Mutating an antibody Fv against a bacterial dioxygenase ferredoxin subunit

The target is the ferredoxin subunit of a bacterial 3-phenylpropionate/trans-cinnamate dioxygenase.

Target sequence: MPEFEVTRVTAVQEGEARGFVVGREEIVLCKVDGEIYALQGLCSHEALPLDGGEVEDGILTCEWHGARFDVRTGAVCSPPASVALRGFDTRVDDEGRVFVTIG

Starting Fv, numbered sequentially along each chain: VH: QVQLVESGGGVVQPGRSLRLSCAASGFTFNDYNMHWVRQTTGKGLEWVAIIFRGRDIKYYADSVKGRLTISRDNSKNTLYLQMNSLRVEDTALYYCARGLLRNGRNYGAFDIWGQGTMVTVSS VL: DIQMTQSPSTLSASVGDRVTITCRASQSIDNKLAWYQQKPGKAPNLLIYKASKLHSGVPSRFSGSGSGTEFTLTISSLQPDDFATYYCQQSLLPRTFGQGTRVEIK

The predicted pose of the binder on its target:
């Protein structure tokens, strides 16, 4: 249950997916309606980075093959992906620091 | 001035190896996905490979997989293409290209290209 | 791989003409399309990305439209500097280019 400080909430903008390496995990942070969500950082289709992908209406689009995922749940919304993204618990403290639980 | 300059092209025999370099200047190299694209009169423009910013993750066109290797040295602002087991059909002008990044998003276009370096594979 | 087909292959036009170039994808690519201009002996120059977004420094006479499988590059009033070859490129992996459209003086 290790928790890692990753970034500040202000470093993640609505509409973007920001990639980080946390412990030994590739993750992306997405902001939807002010809330931070953490997902696996590699697309489940071909393990390509989700970093720099577009987030719109709570949907993350992989730039490389166009797979779409629900940011809140990691669920597949469209092909070519067929496997949901893993999600990770997040916490934002009073100073705006974003923590992610790996494990 | 944002600039990419390729070097290392030449004439080589089939089966031999060649290493291309691309020197980047005028921008933060580490922030960008980098690509190789090649051009011939017969096949036009053909994307070859990407190396992603951050982690050492790479993706190749099927025509070059297993023979060509993309790499980068962020401390030297340099992109490389190691070309092994070269074939006549690898003959092309090879461009180094920068992936377009705007407001933290990749758009899949190439906004900066080098001048290209010519590779000729012939007996 | 997604095949990109441009039409026409060659286009003859006069300065001041409205020029339209079409690019067709073999499957839907949403709006993941870019357009380039290339002059002899030079690398391609980016004109349009995301199907319709004008790249910085590109004259406003260039515009792009389309989504899905059908895309158009338009030059509203052709200038002498616009005689060149134009390529479309889809931005999924593996990235692929159209065969090119050569715009030449009538």
């Amino acid at each position: 249950m290790p928790e890692f400080e990753v970034t500040r909430v202000t470093a993640v903008q609505e509409g973007e997916a920001r990639g980080f390496v946390v412990g030994r995990e590739e993750i992306v942070l997405c902001k939807v309606d002010g809330e931070i969500y953490a997902l696996q950082g590699l697309c489940s289709h071909e393990a390509l980075p989700l970093d720099g992908g577009e987030v719109e209406d709570g949907i993350l689009t992989c730039e490389w093959h166009g797979a779409r995922f629900d940011v809140r749940t990691g669920a597949v919304c469209s092909p070519p992906a067929s496997v949901a993204l893993r999600g990770f618990d997040t916490r934002v403290d009073d100073e705006g620091r974003v923590f992610v639980t790996i494990g | 001035q944002v600039q990419l300059v390729e070097s290392g092209g030449g004439v080589v025999q089939p089966g031999r190896s060649l290493r291309l370099s691309c020197a980047a200047s005028g921008f933060t190299f580490n922030d960008y996905n980098m690509h190789w694209v090649r051009q011939t009169t017969g096949k036009g423009l053909e994307w070859v490979a990407i190396i992603f910013r951050g982690r050492d993750i790479k993706y190749y066109a099927d025509s070059v997989k297993g023979r060509l290797t993309i790499s980068r040295d962020n401390s030297k602002n340099t992109l490389y293409l190691q070309m092994n087991s070269l074939r006549v059909e690898d003959t092309a002008l090879y461009y180094c290209a920068r992936g377009l990044l705007r407001n933290g998003r990749n758009y899949g276009a190439f906004d900066i290209w080098g001048q290209g370096t010519m590779v000729t594979v012939s007996s | 791989d997604i095949q990109m087909t441009q039409s026409p292959s060659t286009l003859s036009a006069s300065v001041g003409d409205r020029v339209t170039i079409t690019c067709r994808a073999s499957q839907s690519i949403d709006n993941k399309l870019a357009w380039y201009q290339q002059k002899p002996g030079k690398a391609p120059n980016l004109l349009i990305y995301k199907a319709s977004k004008l790249h910085s420094g590109v004259p406003s006479r260039f515009s792009g439209s389309g989504s899905g499988t059908e895309f158009t590059l338009t030059i509203s009033s052709l200038q002498p500097d616009d005689f060149a070859t134009y390529y479309c490129q889809q931005s999924l992996l593996p990235r692929t280019f159209g065969q090119g459209t050569r715009v030449e003086i009538k």

All structures and binding outcomes described here were predicted by computation, and none was measured.

Variant 1. VH arginine 53, in CDR-H2, was changed to tyrosine. Predicted affinity was far lower than that of the starting design. The arginine had formed a salt bridge with target Asp51, and with tyrosine the complex could not be modelled with confidence. A neutral aromatic ring cannot pair charges with a carboxylate, so losing the bridge is a plausible cause, although the uncertain structure left the new contacts unknown. The starting design remained the running best.

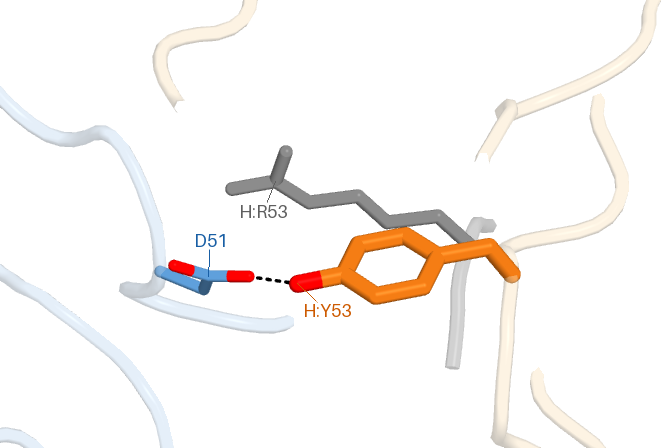
VH arginine 53 to tyrosine beside target Asp51, with the old side chain gray, the new one orange and the target's residues blue. Dashes in these pictures mark polar contacts in a single prediction; the description keeps to bonds found in a majority of the models.

Variant 2. In CDR-H3, VH leucine 101 was changed to serine. The mutation was predicted to be helpful. Neither side chain made a consistent contact with the target, but further along the loop VH Arg105 gave up its hydrogen bond to the backbone of target Gly15 and settled against target Glu54. A small polar residue in place of a greasy one may have let the loop sit differently, so any benefit was probably indirect. This variant became the running best.

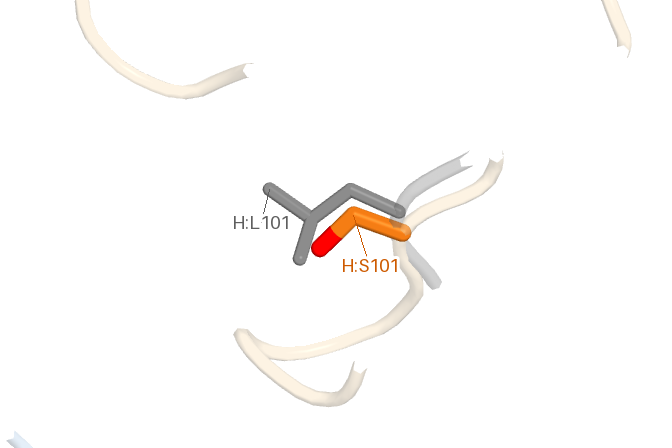
VH leucine 101 to serine, with no target residue near enough to be drawn.

Variant 3. VH asparagine 103, also in CDR-H3, was changed to proline. Predicted affinity was higher. The asparagine had only brushed target Glu16, and the proline brushed both Glu16 and Arg18. The more telling difference lay next door, where VH Gly104 gained a main-chain hydrogen bond with the backbone of target Ala17. Proline's ring restricts backbone rotation, and it may have held the loop in a shape suited to that pairing. VH Pro103 joined VH Ser101 in the running best.

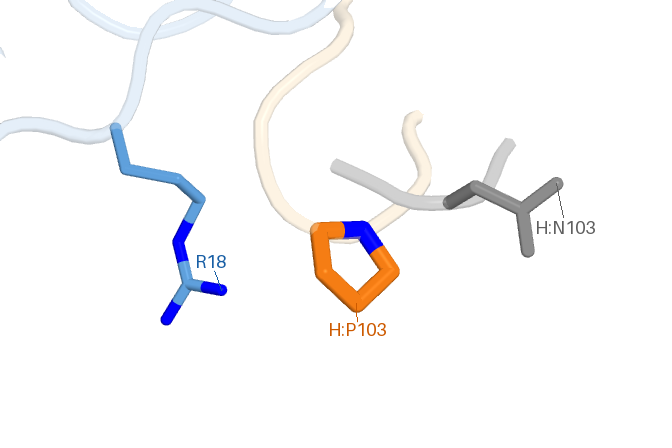
VH asparagine 103 to proline, shown with target Arg18.

Variant 4. VH asparagine 33, in CDR-H1, was changed to threonine. This was predicted to be harmful. The asparagine had grazed target Trp64, whereas the threonine made no lasting contact. VH Phe52 also stopped packing against target Leu48, while VL Lys32 gained a salt bridge with target Glu54. The asparagine may have helped position the residues around the target's hydrophobic patch in a way that a shorter, branched side chain could not. The mutation was not kept.

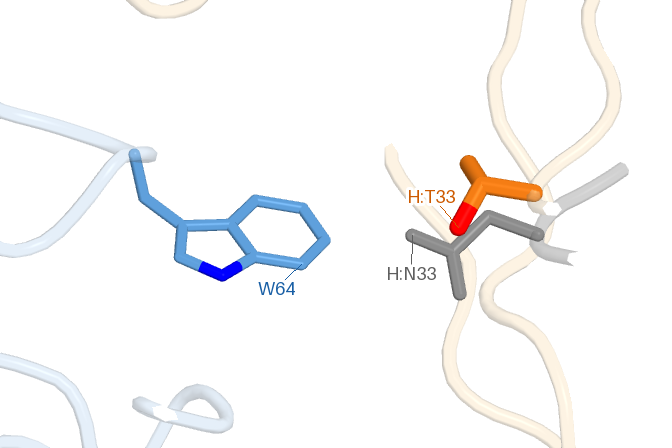
VH asparagine 33 to threonine, shown with target Trp64.

Variant 5. Two CDR-L3 mutations were made together, VL leucine 93 to glutamine and VL arginine 95 to tyrosine. Predicted affinity fell below that of the running best. The leucine had packed against target Trp64 and His65, and its main chain had hydrogen-bonded to both. The glutamine retained only the packing on His65. The tyrosine lay against Trp64, which the arginine had hardly reached. The new aromatic contact may have been too little to offset the losses at VL position 93, but the two effects could not be separated. Both mutations were dropped.

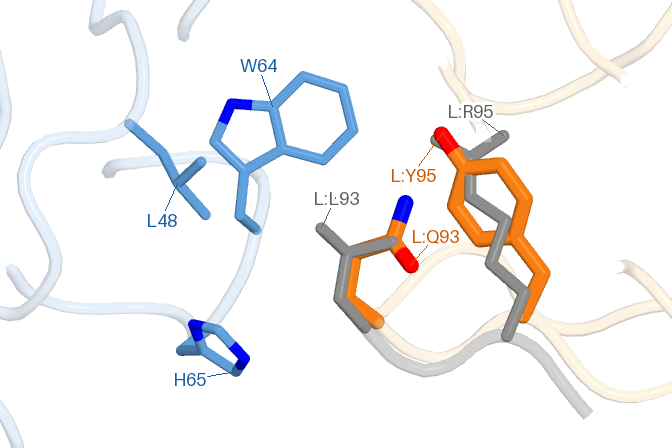
VL leucine 93 to glutamine and VL arginine 95 to tyrosine, with target Leu48, Trp64 and His65.

Variant 6. VH phenylalanine 52, in CDR-H2, was changed to serine. The result was a large drop in predicted affinity. The phenyl ring had covered target Leu48, Pro49 and Trp64, while the serine reached only Trp64. VH Arg53 and VH Asn106 lost their bonds to target Asp51, and VH Arg105 moved from target Glu54 toward Gly15. VL Asn31 and VL Lys32 found polar partners in target Glu56 and Glu54, respectively. Serine is too small and polar to cover a hydrophobic patch, and removing the ring seems to have unsettled the surrounding interface too. The running best kept its phenylalanine.

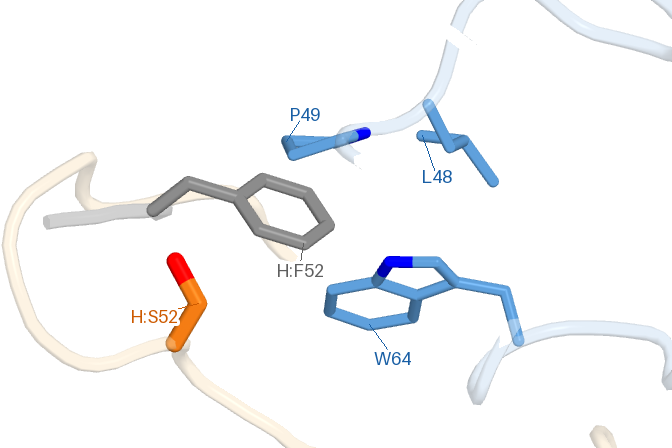
VH phenylalanine 52 to serine, with target Leu48, Pro49 and Trp64.

Variant 7. VL leucine 93 was changed to isoleucine, this time with no other mutation. Predicted affinity was much lower. The isoleucine preserved the packing and hydrogen bonds with target Trp64 and His65, and VL Lys32 even gained a salt bridge with target Glu54. The contacts therefore did not explain the result. Isoleucine branches closer to the backbone than leucine does, so a poorer fit in this part of CDR-L3 is possible, but that is conjecture. The leucine stayed.

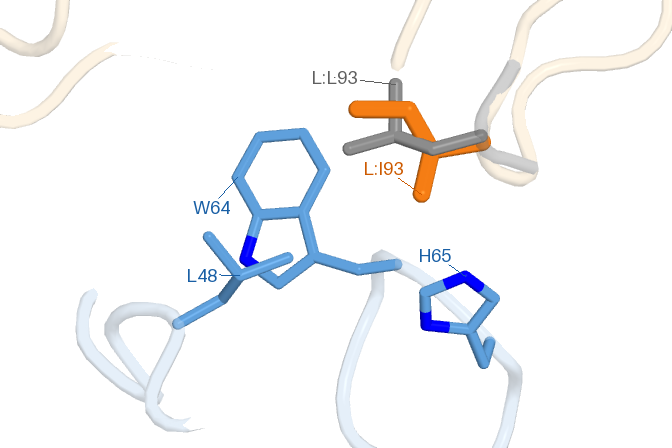
VL leucine 93 to isoleucine, with target Leu48, Trp64 and His65.

Variant 8. VH asparagine 106, in CDR-H3, was changed to threonine. The prediction marked this as harmful. The asparagine had hydrogen-bonded to target Glu63 and to the backbone of target Asp51, and had packed against Gly52 and Glu63. The threonine kept the main-chain hydrogen bond and packing with Gly52 and touched target Trp64, but lost the bonds to Asp51 and Glu63. VL Lys32 picked up a salt bridge with Glu63. The shorter side chain apparently gave up more than this variant recovered elsewhere, and the running best was unchanged.

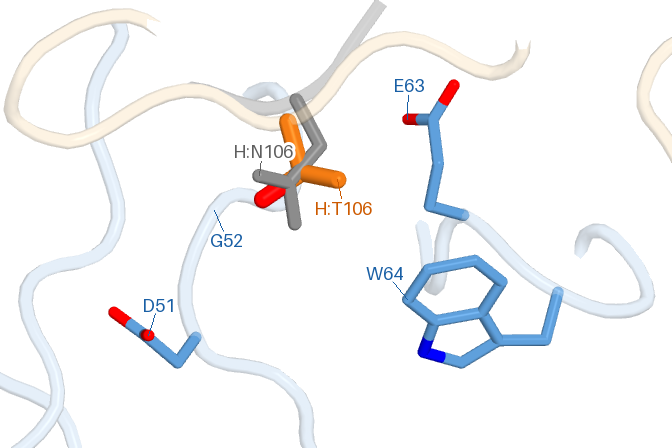
VH asparagine 106 to threonine, with target Asp51, Gly52, Glu63 and Trp64.

Variant 9. VH proline 103 was changed to glycine. Predicted affinity was lower. The glycine still skimmed target Glu16 but no longer Arg18, and the backbone hydrogen bond between VH Gly104 and target Ala17 disappeared. VH Tyr59 and VL Leu93 also lost their packing against target His65. Glycine is the most flexible residue, so the result fitted the idea that proline had been holding CDR-H3 in shape. The proline was retained.

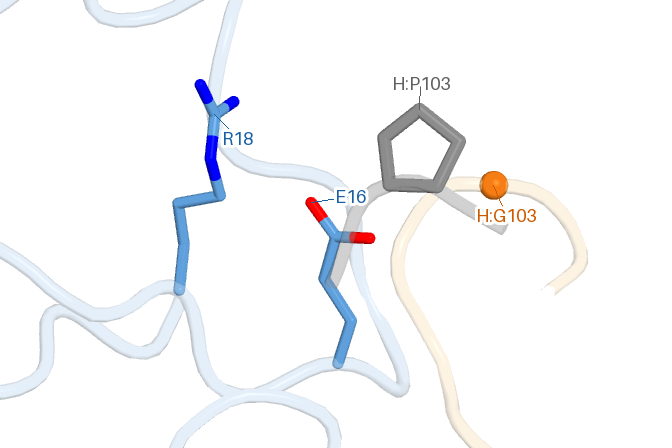
VH proline 103 to glycine, with target Glu16 and Arg18.

Variant 10. In CDR-H2, VH isoleucine 57 was changed to leucine. The swap was predicted to be harmless, with affinity about level. The isoleucine had rested on target Pro49, and the leucine rested on both Pro49 and Leu48. Either aliphatic side chain seemed to suit this edge of the hydrophobic patch, and the added contact brought no clear gain. The running best kept the isoleucine.

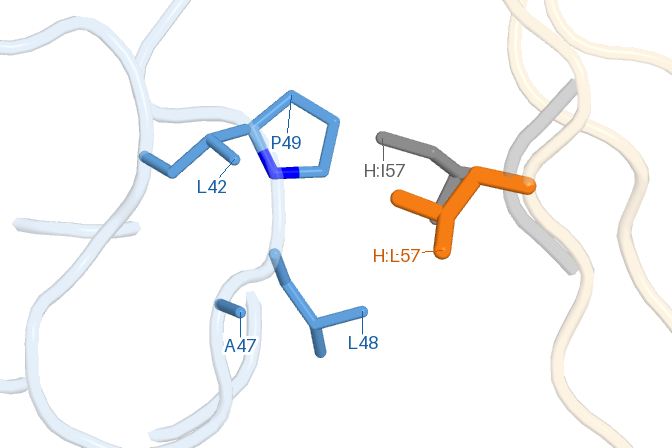
VH isoleucine 57 to leucine, with target Leu42, Ala47, Leu48 and Pro49.

Variant 11. VH aspartate 56, also in CDR-H2, was changed to asparagine. Predicted affinity was essentially unchanged. Neither residue engaged the target consistently. Removing a negative charge might be expected to help against an acidic surface, but this one was probably too far from the target to matter. The mutation was not carried forward.

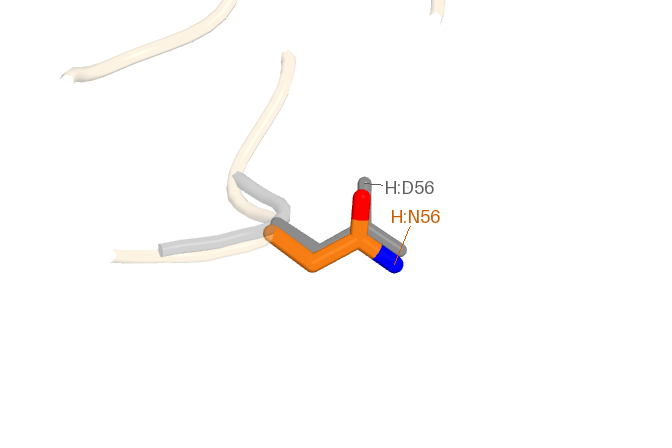
VH aspartate 56 to asparagine, with no target residue within drawing range.

Variant 12. VH proline 103 was changed to tyrosine. This lowered predicted affinity. Despite its size, the tyrosine only grazed target Glu16 and lost the proline's light touch on Arg18. As with glycine, VH Gly104 lost its backbone hydrogen bond with target Ala17, and VH Tyr59 came away from target His65. Of the residues tried here, only proline supported the Ala17 bond, suggesting that backbone shape mattered more than side-chain bulk. The running best stood.

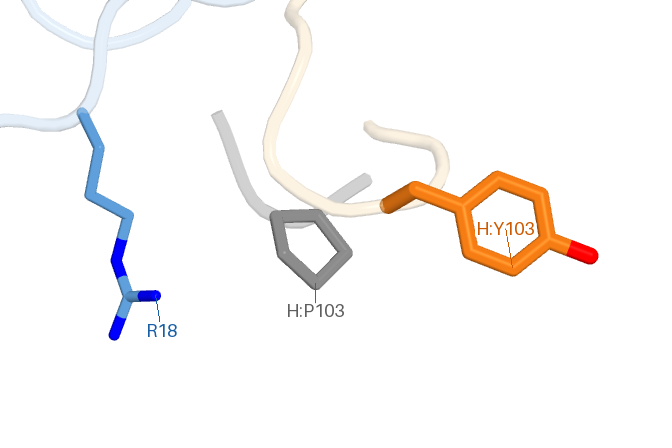
VH proline 103 to tyrosine, shown with target Arg18.

Variant 13. VH tyrosine 107, in CDR-H3, was changed to phenylalanine, together with VL leucine 93 to glutamine. The pair was predicted to be very harmful. Without the hydroxyl, VH residue 107 lost its faint contact with target Glu63. The glutamine this time kept the leucine's packing and hydrogen bonds with target Trp64 and His65, and VL Lys32 gained a salt bridge with target Glu54. These small differences did not account for so large a predicted loss, and neither mutation could be singled out. Both were discarded.

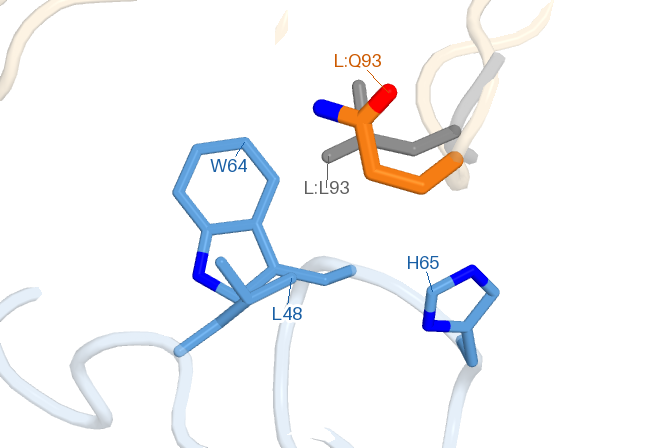
VL leucine 93 to glutamine, with target Leu48, Trp64 and His65.

Variant 14. VL leucine 93 was changed to proline. Predicted affinity dropped sharply. The proline packed against target Glu63 and Trp64, but the contact with His65 and the hydrogen bonds to Trp64 and His65 were gone. VL Lys32 replaced VL Lys50 as the salt-bridge partner of target Glu54, and VL Arg95 paired with Glu63. Proline has no backbone NH to donate, which may have contributed. Yet isoleucine had kept those bonds and also fared badly, so leucine's particular shape probably mattered too. The leucine was kept.

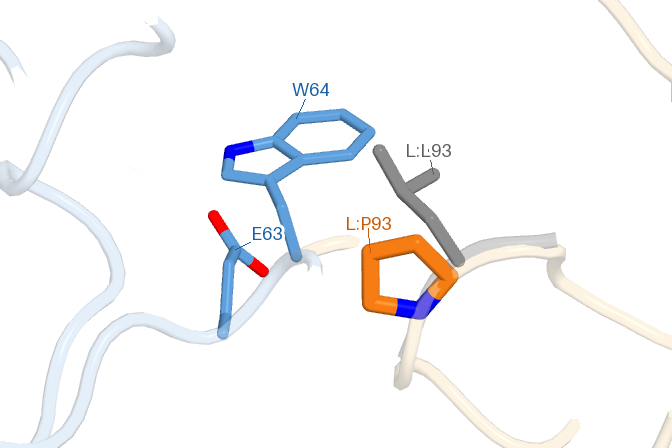
VL leucine 93 to proline, with the old binder laid onto the new pose and target Glu63 and Trp64 drawn.

Variant 15. VH asparagine 106 was changed to valine, together with VL lysine 32 to arginine in CDR-L1. Predicted affinity rose. The valine lost the asparagine's hydrogen bonds to target Asp51 and Glu63 but kept the main-chain bond with Gly52, and it packed against Gly52, Glu63 and Trp64. The lysine had scarcely reached Glu63, whereas the arginine formed salt bridges with both target Glu54 and Glu63. Its broad guanidinium group is well suited to spanning neighboring carboxylates. Those bridges, valine's nonpolar packing, or both may have repaid the bonds that threonine had also lost, but neither mutation was tested alone. Both entered the running best.

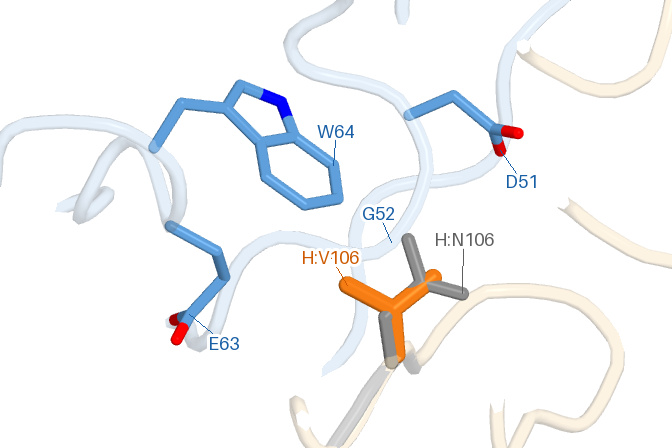
VH asparagine 106 to valine, with target Asp51, Gly52, Glu63 and Trp64.

Variant 16. VH tyrosine 32, in CDR-H1, was changed to histidine. The mutation was predicted to be neutral. Neither ring made a stable contact with the target, which probably explains why a smaller, more polar one was tolerated. The running best kept the tyrosine.

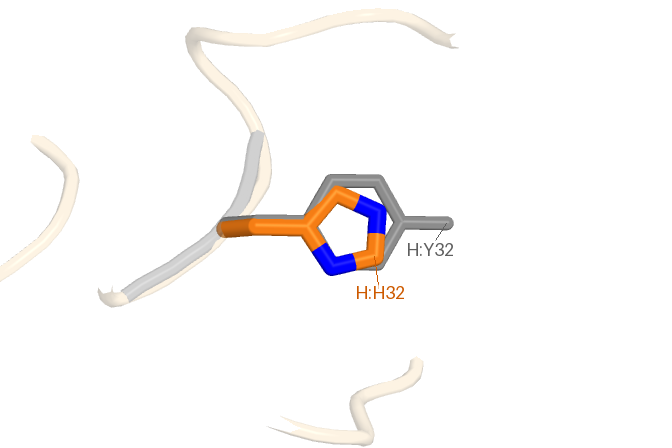
VH tyrosine 32 to histidine, with no target residue close enough to appear.

The best design overall was variant 15. It carried VH leucine 101 to serine, VH asparagine 103 to proline, VH asparagine 106 to valine and VL lysine 32 to arginine. Its interface was modelled with confidence, and its predicted affinity was far higher than that of the starting design.

Final Fv: VH: QVQLVESGGGVVQPGRSLRLSCAASGFTFNDYNMHWVRQTTGKGLEWVAIIFRGRDIKYYADSVKGRLTISRDNSKNTLYLQMNSLRVEDTALYYCARGLSRPGRVYGAFDIWGQGTMVTVSS VL: DIQMTQSPSTLSASVGDRVTITCRASQSIDNRLAWYQQKPGKAPNLLIYKASKLHSGVPSRFSGSGSGTEFTLTISSLQPDDFATYYCQQSLLPRTFGQGTRVEIK

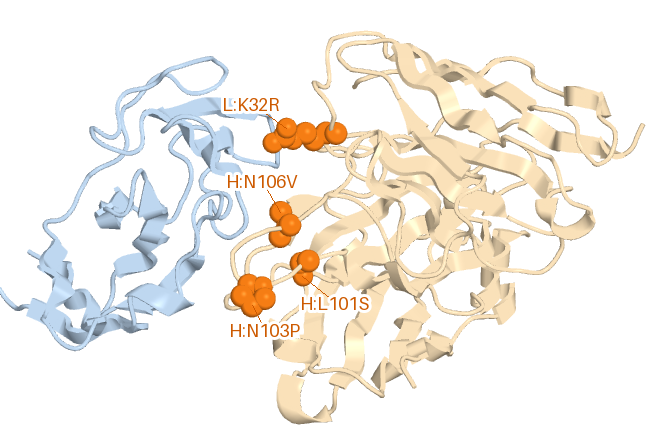
The whole final complex, with the target pale blue, the binder pale orange and the side chains that differ from the start shown as orange spheres.

For this target, the predictions favor large nonpolar side chains over the patch formed by its Leu48, Pro49, Trp64 and His65. VH Phe52 and VL Leu93 were central there, supported by VH Ile50, VH Tyr59 and an aliphatic residue at VH position 57. Around the patch, they favor positive charges facing the target's carboxylates: VH Arg53 at Asp51, VH Arg55 at Glu26, VH Arg102 at Glu16, VL Lys50 at Glu54, and VH Arg105 and VL Arg32 at Glu54 and Glu63. In CDR-H3, they favor Ser101 and Pro103, with the main chain of Gly104 and Val106 bonded to target Ala17 and Gly52. The valine has support only in combination with VL Arg32.

The predictions argue against shrinking VH Phe52, trading VH Arg53 for tyrosine, giving up VH Pro103, or placing threonine at VH position 33 or 106. They also disfavored every variant that replaced VL Leu93, even with its isomer isoleucine. An extra salt bridge appeared in several variants with lower predicted affinity, so new charge pairs are best sought while leaving the hydrophobic fit and backbone bonds intact.